Recognition of a Mixed Aromatic and Charged Surface on YqfW

The target is the putative nucleotidase YqfW, and the binder is a single chain of 90 residues. The chemical problem is one of variety: within one patch, the target presents bulky aromatic rings, acidic side chains, an arginine and a cluster of histidines. A binder must cover the rings with nonpolar surface while giving each charged or polar group a suitable partner.

Target sequence: MLRLGIDIDGTITAQDTFVPYLNRSFNLSISLNDMTDYDLTKLLNITQEEFWDWMNQNEAIIYKEALLAQHAKQSLDLLKEEHKLIYITARRTHLTDITYEWFDRQNIHYDHIELVGGHHKVEAVKNHNIDLFFEDHHGNAMMIAKEAGIPVILFNSPYNQLPIDSNIIRVNNWLEAVQWMNNNKHHLIRVNN

Starting binder sequence: GLDDRIEFMKALAFADTEEAKLFSDEFKSMLEKKTERLKELKEKYEKDKKSGGEKEKKAKKELERFEDDFFYFLYYEYLIFQFKLYKKKQ

Co-folded model of the target and the binder:
Amino acid sequence: MLRLGIDIDGTITAQDTFVPYLNRSFNLSISLNDMTDYDLTKLLNITQEEFWDWMNQNEAIIYKEALLAQHAKQSLDLLKEEHKLIYITARRTHLTDITYEWFDRQNIHYDHIELVGGHHKVEAVKNHNIDLFFEDHHGNAMMIAKEAGIPVILFNSPYNQLPIDSNIIRVNNWLEAVQWMNNNKHHLIRVNN
Amino acid sequence: GLDDRIEFMKALAFADTEEAKLFSDEFKSMLEKKTERLKELKEKYEKDKKSGGEKEKKAKKELERFEDDFFYFLYYEYLIFQFKLYKKKQ
């Protein structure tokens, strides 16, 4: 029985979730492969203020309609039988109802969902005694691995290719994540006396 | 809290350092603008608090939402800064 910390956006949702909305809004033809930086303003040729205004107006509908990442549903259904599933997301708290409604619509099990907003995820990781974390953001993965001292599974993407700490494991999808867990589960089990 | 995060980001962005150049002029302008807006919303809340009732509740809700949004803005801008800083060290 492990306590799994799981990011939502780009981890259990498709990494290209924003792409069709960006293309429609800004009349573009970009793909996930074009998203090689966290700062999209250069790619979109817009100001930071325009980007934040767009995010504030659009993020709720985008999150409501987000698709599951490939193999995520089947993998999470397997993991819930043996582990606690604790979702820790940077989504702001006004998105709480939309987030819970999305999980219900997708029929995704959760033991806990925590919307931390702009606070660092490391505090939540420690407070919930997380054993293994799942992330798609390089910066978050690095902070969690170094400051919480737990392994992090990082889902490969064009935007997260910077060098990683030795305690971070790159996978290409949820099937690879589950395979890595099956091969390493005995090393992750905490000894409670 | 938010005030400490604002001062930290101002110290980074307005320092006379090479790292400060990783922050855009637009970010610096947005930081100052959001700081002034925060002051305005705090003053409005203190004024409407004297009236109480729905005016106070509305002003408090507006202030708290802006504070959450500002904290989130700073969180993402710091991640962007760290990404640039890490990339520069390559």

On the target, Trp52 and Tyr38 supply broad aromatic surface, Asp37, Asp39 and Glu49 supply negative charge, and Arg92 lies near His94. The starting binder meets them mainly with its third and fourth helices. Every structure and every outcome described here is computed by a prediction model; no assay has measured any of it. Each candidate is compared with the reference, the best design so far.

1. The first substitution is Asp69 to Glu, in the binder's fourth helix. Asp69 forms a salt bridge with the target's Arg92. From what the model says, Asp69 to Glu likely diminishes binding, and by a large margin, so the starting design remains the reference. The model finds no dependable placement for the variant, leaving no new contacts to read. Glu keeps the negative charge but is longer, so the fit around Arg92 may depend on the shorter acid.

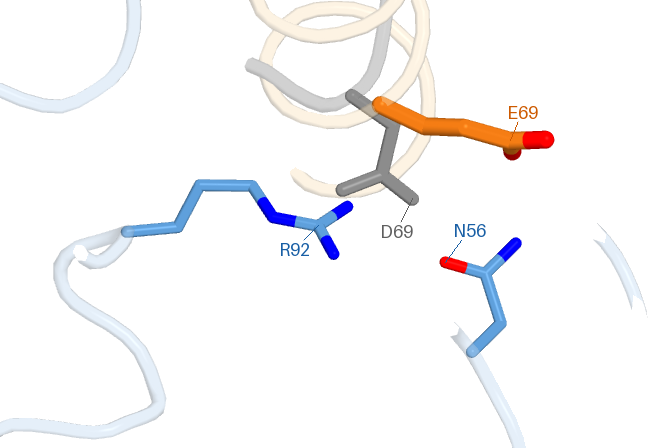
Asp69 (gray) to Glu (orange), laid onto the earlier design's pose, near the target's Arg92 and Asn56 (blue). Dashes in these pictures mark polar contacts in a single prediction; only those that persist from model to model count as bonds in the text.

2. The next candidate carries Arg65 to Glu, on the same helix. Arg65 hydrogen-bonds to the target's His94 and lies against it. Predicted engagement of the target by the Arg65 to Glu variant wanes severely, and the reference stands. Again the complex is not placed with confidence. The reversal of charge beside His94 is a plausible cause, though no modelled contact confirms it.

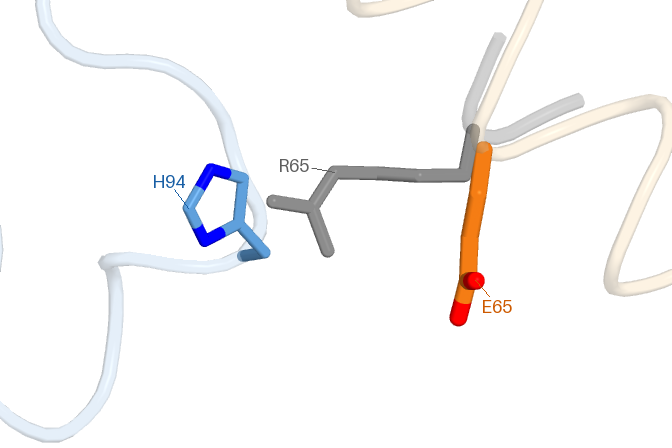
Arg65 to Glu, beside the target's His94.

3. Consider Met30 to Tyr together with Tyr72 to Phe. Met30, in the third helix, rests on the target's Gln48 and Glu49; Tyr72, in the fourth, covers Trp52, Ala90 and Arg92. Relative to the reference, the predicted affinity of this binder for the target is raised, and it becomes the new reference. Tyr30 keeps its earlier contacts and adds Trp52, while Phe72 holds the same three residues without a hydroxyl. Binder residue Glu26 loses its hydrogen bonds to the backbone of Gln48 and Glu49. The added aromatic contact may help, but the two substitutions came together and neither can be credited alone.

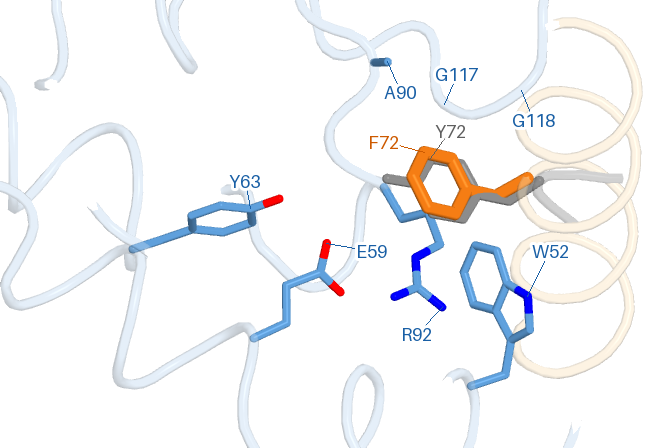
Tyr72 to Phe, among the target's Trp52, Ala90 and Arg92.

4. Phe83 to Val alters a nonpolar position on the fourth helix. Phe83 sits against the target's Asp37, Tyr38 and Leu162. From what the model says, Phe83 to Val likely diminishes binding greatly, and the reference is retained. No reliable pose emerges. Val is smaller and has no ring, so it probably covers Tyr38 and Leu162 less well.

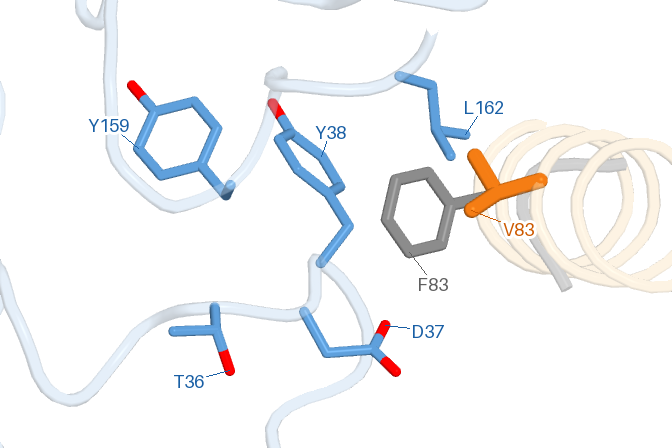
Phe83 to Val, near the target's Asp37, Tyr38 and Leu162.

5. Glu26 to Asp shortens an acidic side chain on the third helix. In the reference, Glu26 touches only the target's Thr47. Predicted engagement of the target by the Glu26 to Asp variant intensifies, and this candidate becomes the reference. Asp26 contacts both Thr47 and Gln48 and hydrogen-bonds to the backbone of Gln48. The shorter acid may simply fit better here. Elsewhere, binder residue Glu77 now hydrogen-bonds to Gln48 instead of Trp52.

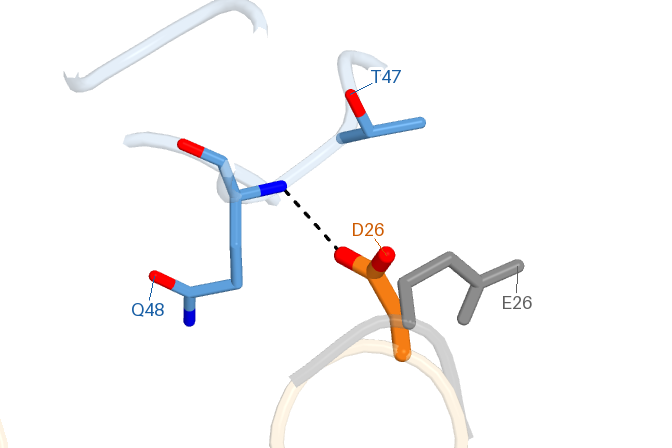
Glu26 to Asp, at the target's Thr47 and Gln48.

6. Consider Tyr30 to Pro. Tyr30 touches the target's Gln48, Glu49 and Trp52 from within the third helix. Relative to the reference, the predicted affinity of this binder for the target is much lowered, and the reference does not change. The model offers no trustworthy arrangement of the complex. Proline removes the aromatic ring and also tends to disrupt helices, and either effect could be responsible.

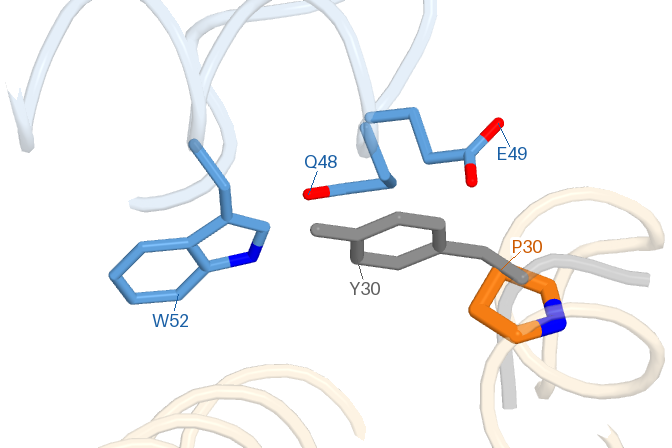
Tyr30 to Pro, near the target's Gln48, Glu49 and Trp52.

7. Lys84 to Arg exchanges one positive side chain for another on the fourth helix. Lys84 forms a salt bridge with the target's Asp39. From what the model says, Lys84 to Arg likely has almost no effect on binding, and the reference is kept. Arg84 preserves the salt bridge and gains some further contact with Asp39. The retained charge is consistent with so small a change.

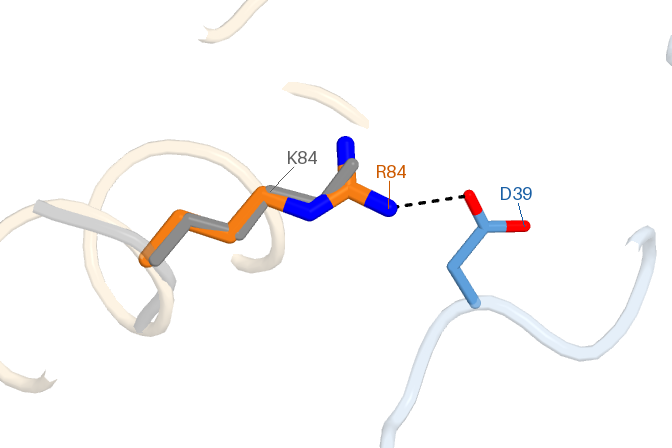
Lys84 to Arg, facing the target's Asp39.

8. This candidate combines Leu79 to Asp with Ile80 to Val, both on the fourth helix. Leu79 lies on the target's His137 and Gly139, Ile80 on Tyr38 and Asp39. Predicted engagement of the target by this double variant persists nearly unchanged, and the reference stays in place. Asp79 hydrogen-bonds to His137 and touches Tyr38; Val80 keeps both contacts of Ile80. Some outlying contacts near the binder's end disappear, among them those to Leu162 and Pro163. The new polar contact may offset these losses, but the pair cannot be separated.

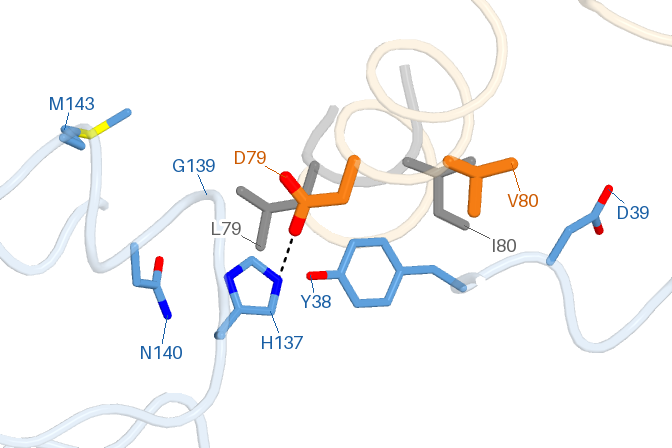
Leu79 to Asp and Ile80 to Val, near the target's Tyr38, Asp39, His137 and Gly139.

9. Consider Glu77 to Asn, which replaces an acid with a neutral amide. Glu77 hydrogen-bonds to the target's Gln48. Relative to the reference, the predicted affinity of this binder for the target is raised, and the candidate becomes the new reference. Asn77 keeps the hydrogen bond to Gln48, which evidently needs no charged partner. Nearby, binder residue Tyr76 gains a hydrogen bond to the backbone of Leu40, while Arg65 comes close to the like-charged Arg92. The contacts do not settle which change matters.

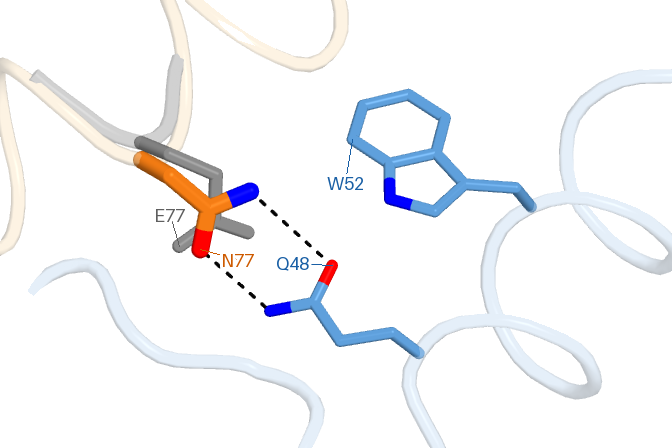
Glu77 to Asn, near the target's Gln48 and Trp52.

10. Lys84 to Asn returns to the position that pairs with the target's Asp39, this time removing the positive charge. From what the model says, Lys84 to Asn likely has little or no effect on binding, and the reference holds. Asn84 makes no lasting contact with the target. The salt bridge to Asp39 therefore seems to contribute little, perhaps because it lies exposed to water.

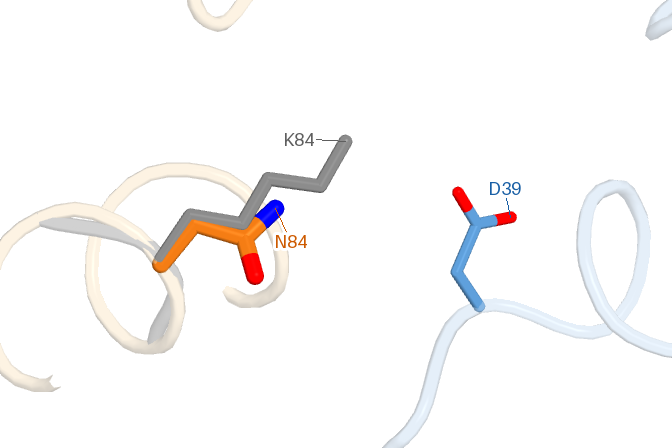
Lys84 to Asn, facing the target's Asp39.

11. Tyr76 to Asp and Ile80 to Tyr come together. Tyr76 lies on the target's Phe51 and Trp52 and hydrogen-bonds to the backbone of Tyr38 and Leu40; Ile80 covers Tyr38 and Asp39. Predicted engagement of the target by this double variant wanes drastically, and the reference is unchanged. The model cannot place the complex securely. A charged Asp suits the aromatic surface of Phe51 and Trp52 poorly, but the bulkier Tyr80 may share the blame.

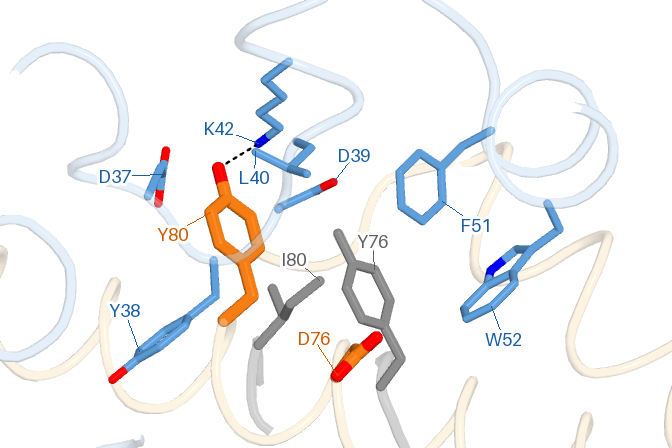
Tyr76 to Asp and Ile80 to Tyr, near the target's Tyr38, Asp39, Leu40, Phe51 and Trp52.

12. Consider Tyr30 to Met, which restores the starting residue within the improved background. Tyr30 touches the target's Gln48, Glu49 and Trp52. Relative to the reference, the predicted affinity of this binder for the target is greatly lowered, and the reference remains. Met30 retains Gln48 and Glu49 but not Trp52, and the distant salt bridge from Lys84 to Asp39 is also lost. Losing the aromatic ring is the likeliest cause.

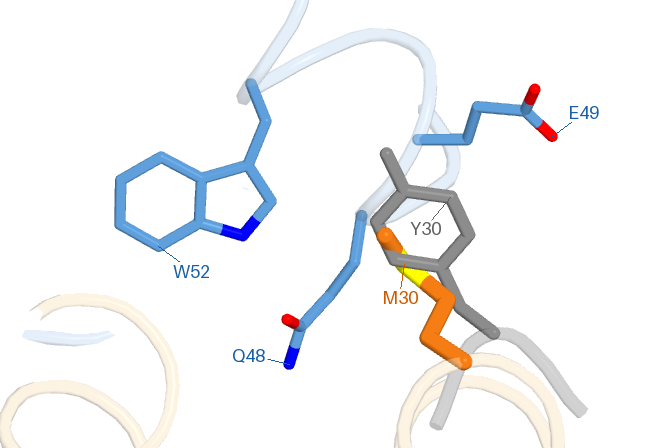
Tyr30 to Met, near the target's Gln48, Glu49 and Trp52.

13. Tyr30 to Met appears again, now with Ala59 to Ser. Tyr30 has the contacts just described; Ala59, on the fourth helix, has no steady contact with the target. From what the model says, this pair likely diminishes binding greatly, and the reference is not replaced. Here Met30 does reach Trp52, along with Gln48 and Glu49, while Ser59 still touches nothing. Contact with Trp52 is thus not enough by itself; the aromatic character of Tyr may be what Met fails to supply.

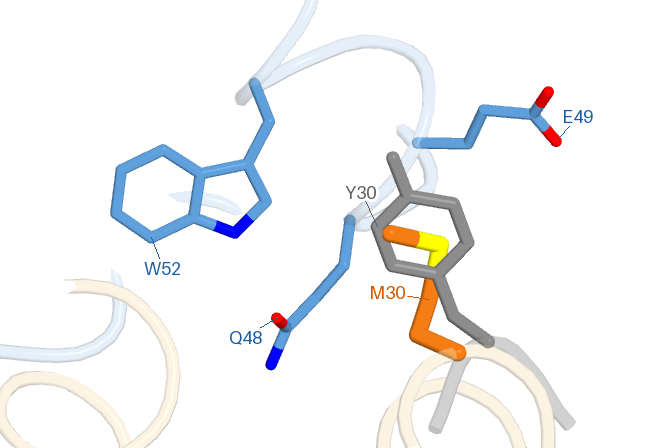
Tyr30 to Met, in the variant that also carries Ala59 to Ser, near the target's Gln48, Glu49 and Trp52.

14. Asp26 to Tyr puts a large aromatic residue in place of a small acid. Asp26 touches the target's Thr47 and Gln48 and hydrogen-bonds to the backbone of Gln48. Predicted engagement of the target by the Asp26 to Tyr variant wanes sharply, and the reference persists. No convincing pose results. Tyr is both bulkier and uncharged, so it probably cannot replace the compact acid.

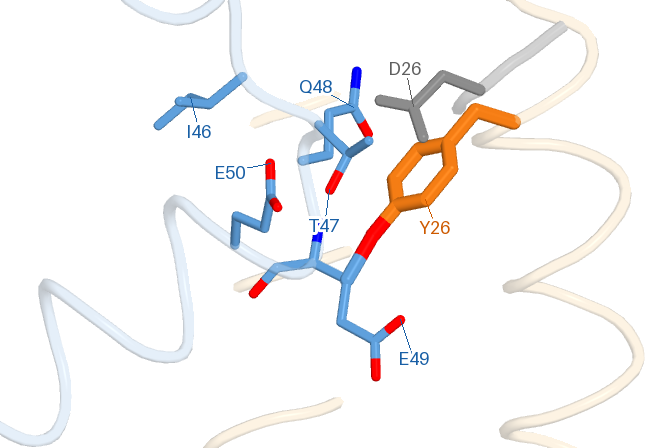
Asp26 to Tyr, near the target's Thr47, Gln48 and Glu49.

15. Consider Ile80 to Phe with Lys87 to Met. Ile80 covers the target's Tyr38 and Asp39, and Lys87 lies on Leu162. Relative to the reference, the predicted affinity of this binder for the target is lowered, plainly though not drastically, and the reference is retained. Both new residues keep the old contacts, but hydrogen bonds from Tyr76 and Tyr86 to the target's backbone vanish. The larger Phe80 may disturb its surroundings, although Lys87 to Met could also contribute.

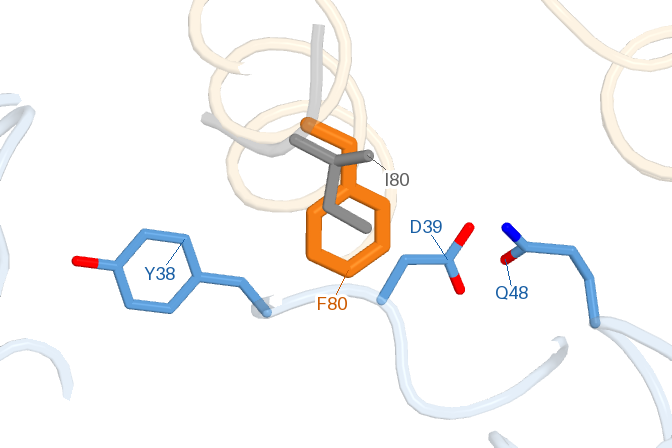
Ile80 to Phe, near the target's Tyr38, Asp39 and Gln48.

The best design overall is therefore the candidate that introduced Asn77, which also carries Tyr30, Phe72 and Asp26. It is predicted to bind far better than the starting design, and the model places it with confidence.

Final binder sequence: GLDDRIEFMKALAFADTEEAKLFSDDFKSYLEKKTERLKELKEKYEKDKKSGGEKEKKAKKELERFEDDFFFFLYYNYLIFQFKLYKKKQ

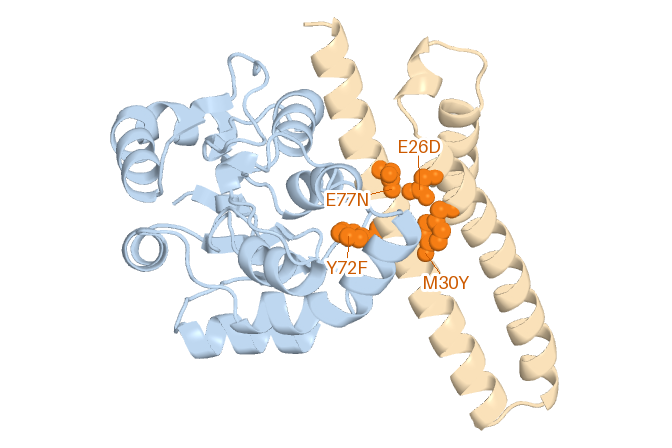
The whole final complex, with the target in pale blue, the binder in pale orange and the side chains that differ from the start as orange spheres.

What this target wants from a binder, as far as the predictions show, is aromatic cover joined to closely fitted polar contacts. At position 30, facing Gln48, Glu49 and Trp52, they favor Tyr over Met or Pro. Position 26 favors a short acid: Asp is preferred to Glu, and Tyr is strongly disfavored. Position 69 likewise favors Asp over Glu opposite Arg92, so matching charge alone is not sufficient. Arg65 should not become Glu beside His94, and Phe83 should not shrink to Val against Tyr38 and Leu162. At position 77, neutral Asn is favored over Glu near Gln48.

Position 84 is permissive: Lys, Arg and Asn perform about equally, despite the salt bridge to Asp39. Other lessons are less certain. Phe72 arrived with Tyr30 and has not been judged alone. Asp79 with Val80 is tolerated as a pair. Asp76 with Tyr80, and Phe80 with Met87, are disfavored as pairs, which makes a charge against Phe51 and Trp52, or a larger ring at position 80, a risk rather than a proven fault. Phe71, Phe73 and Tyr75 also line the modelled interface, but no substitution tests them.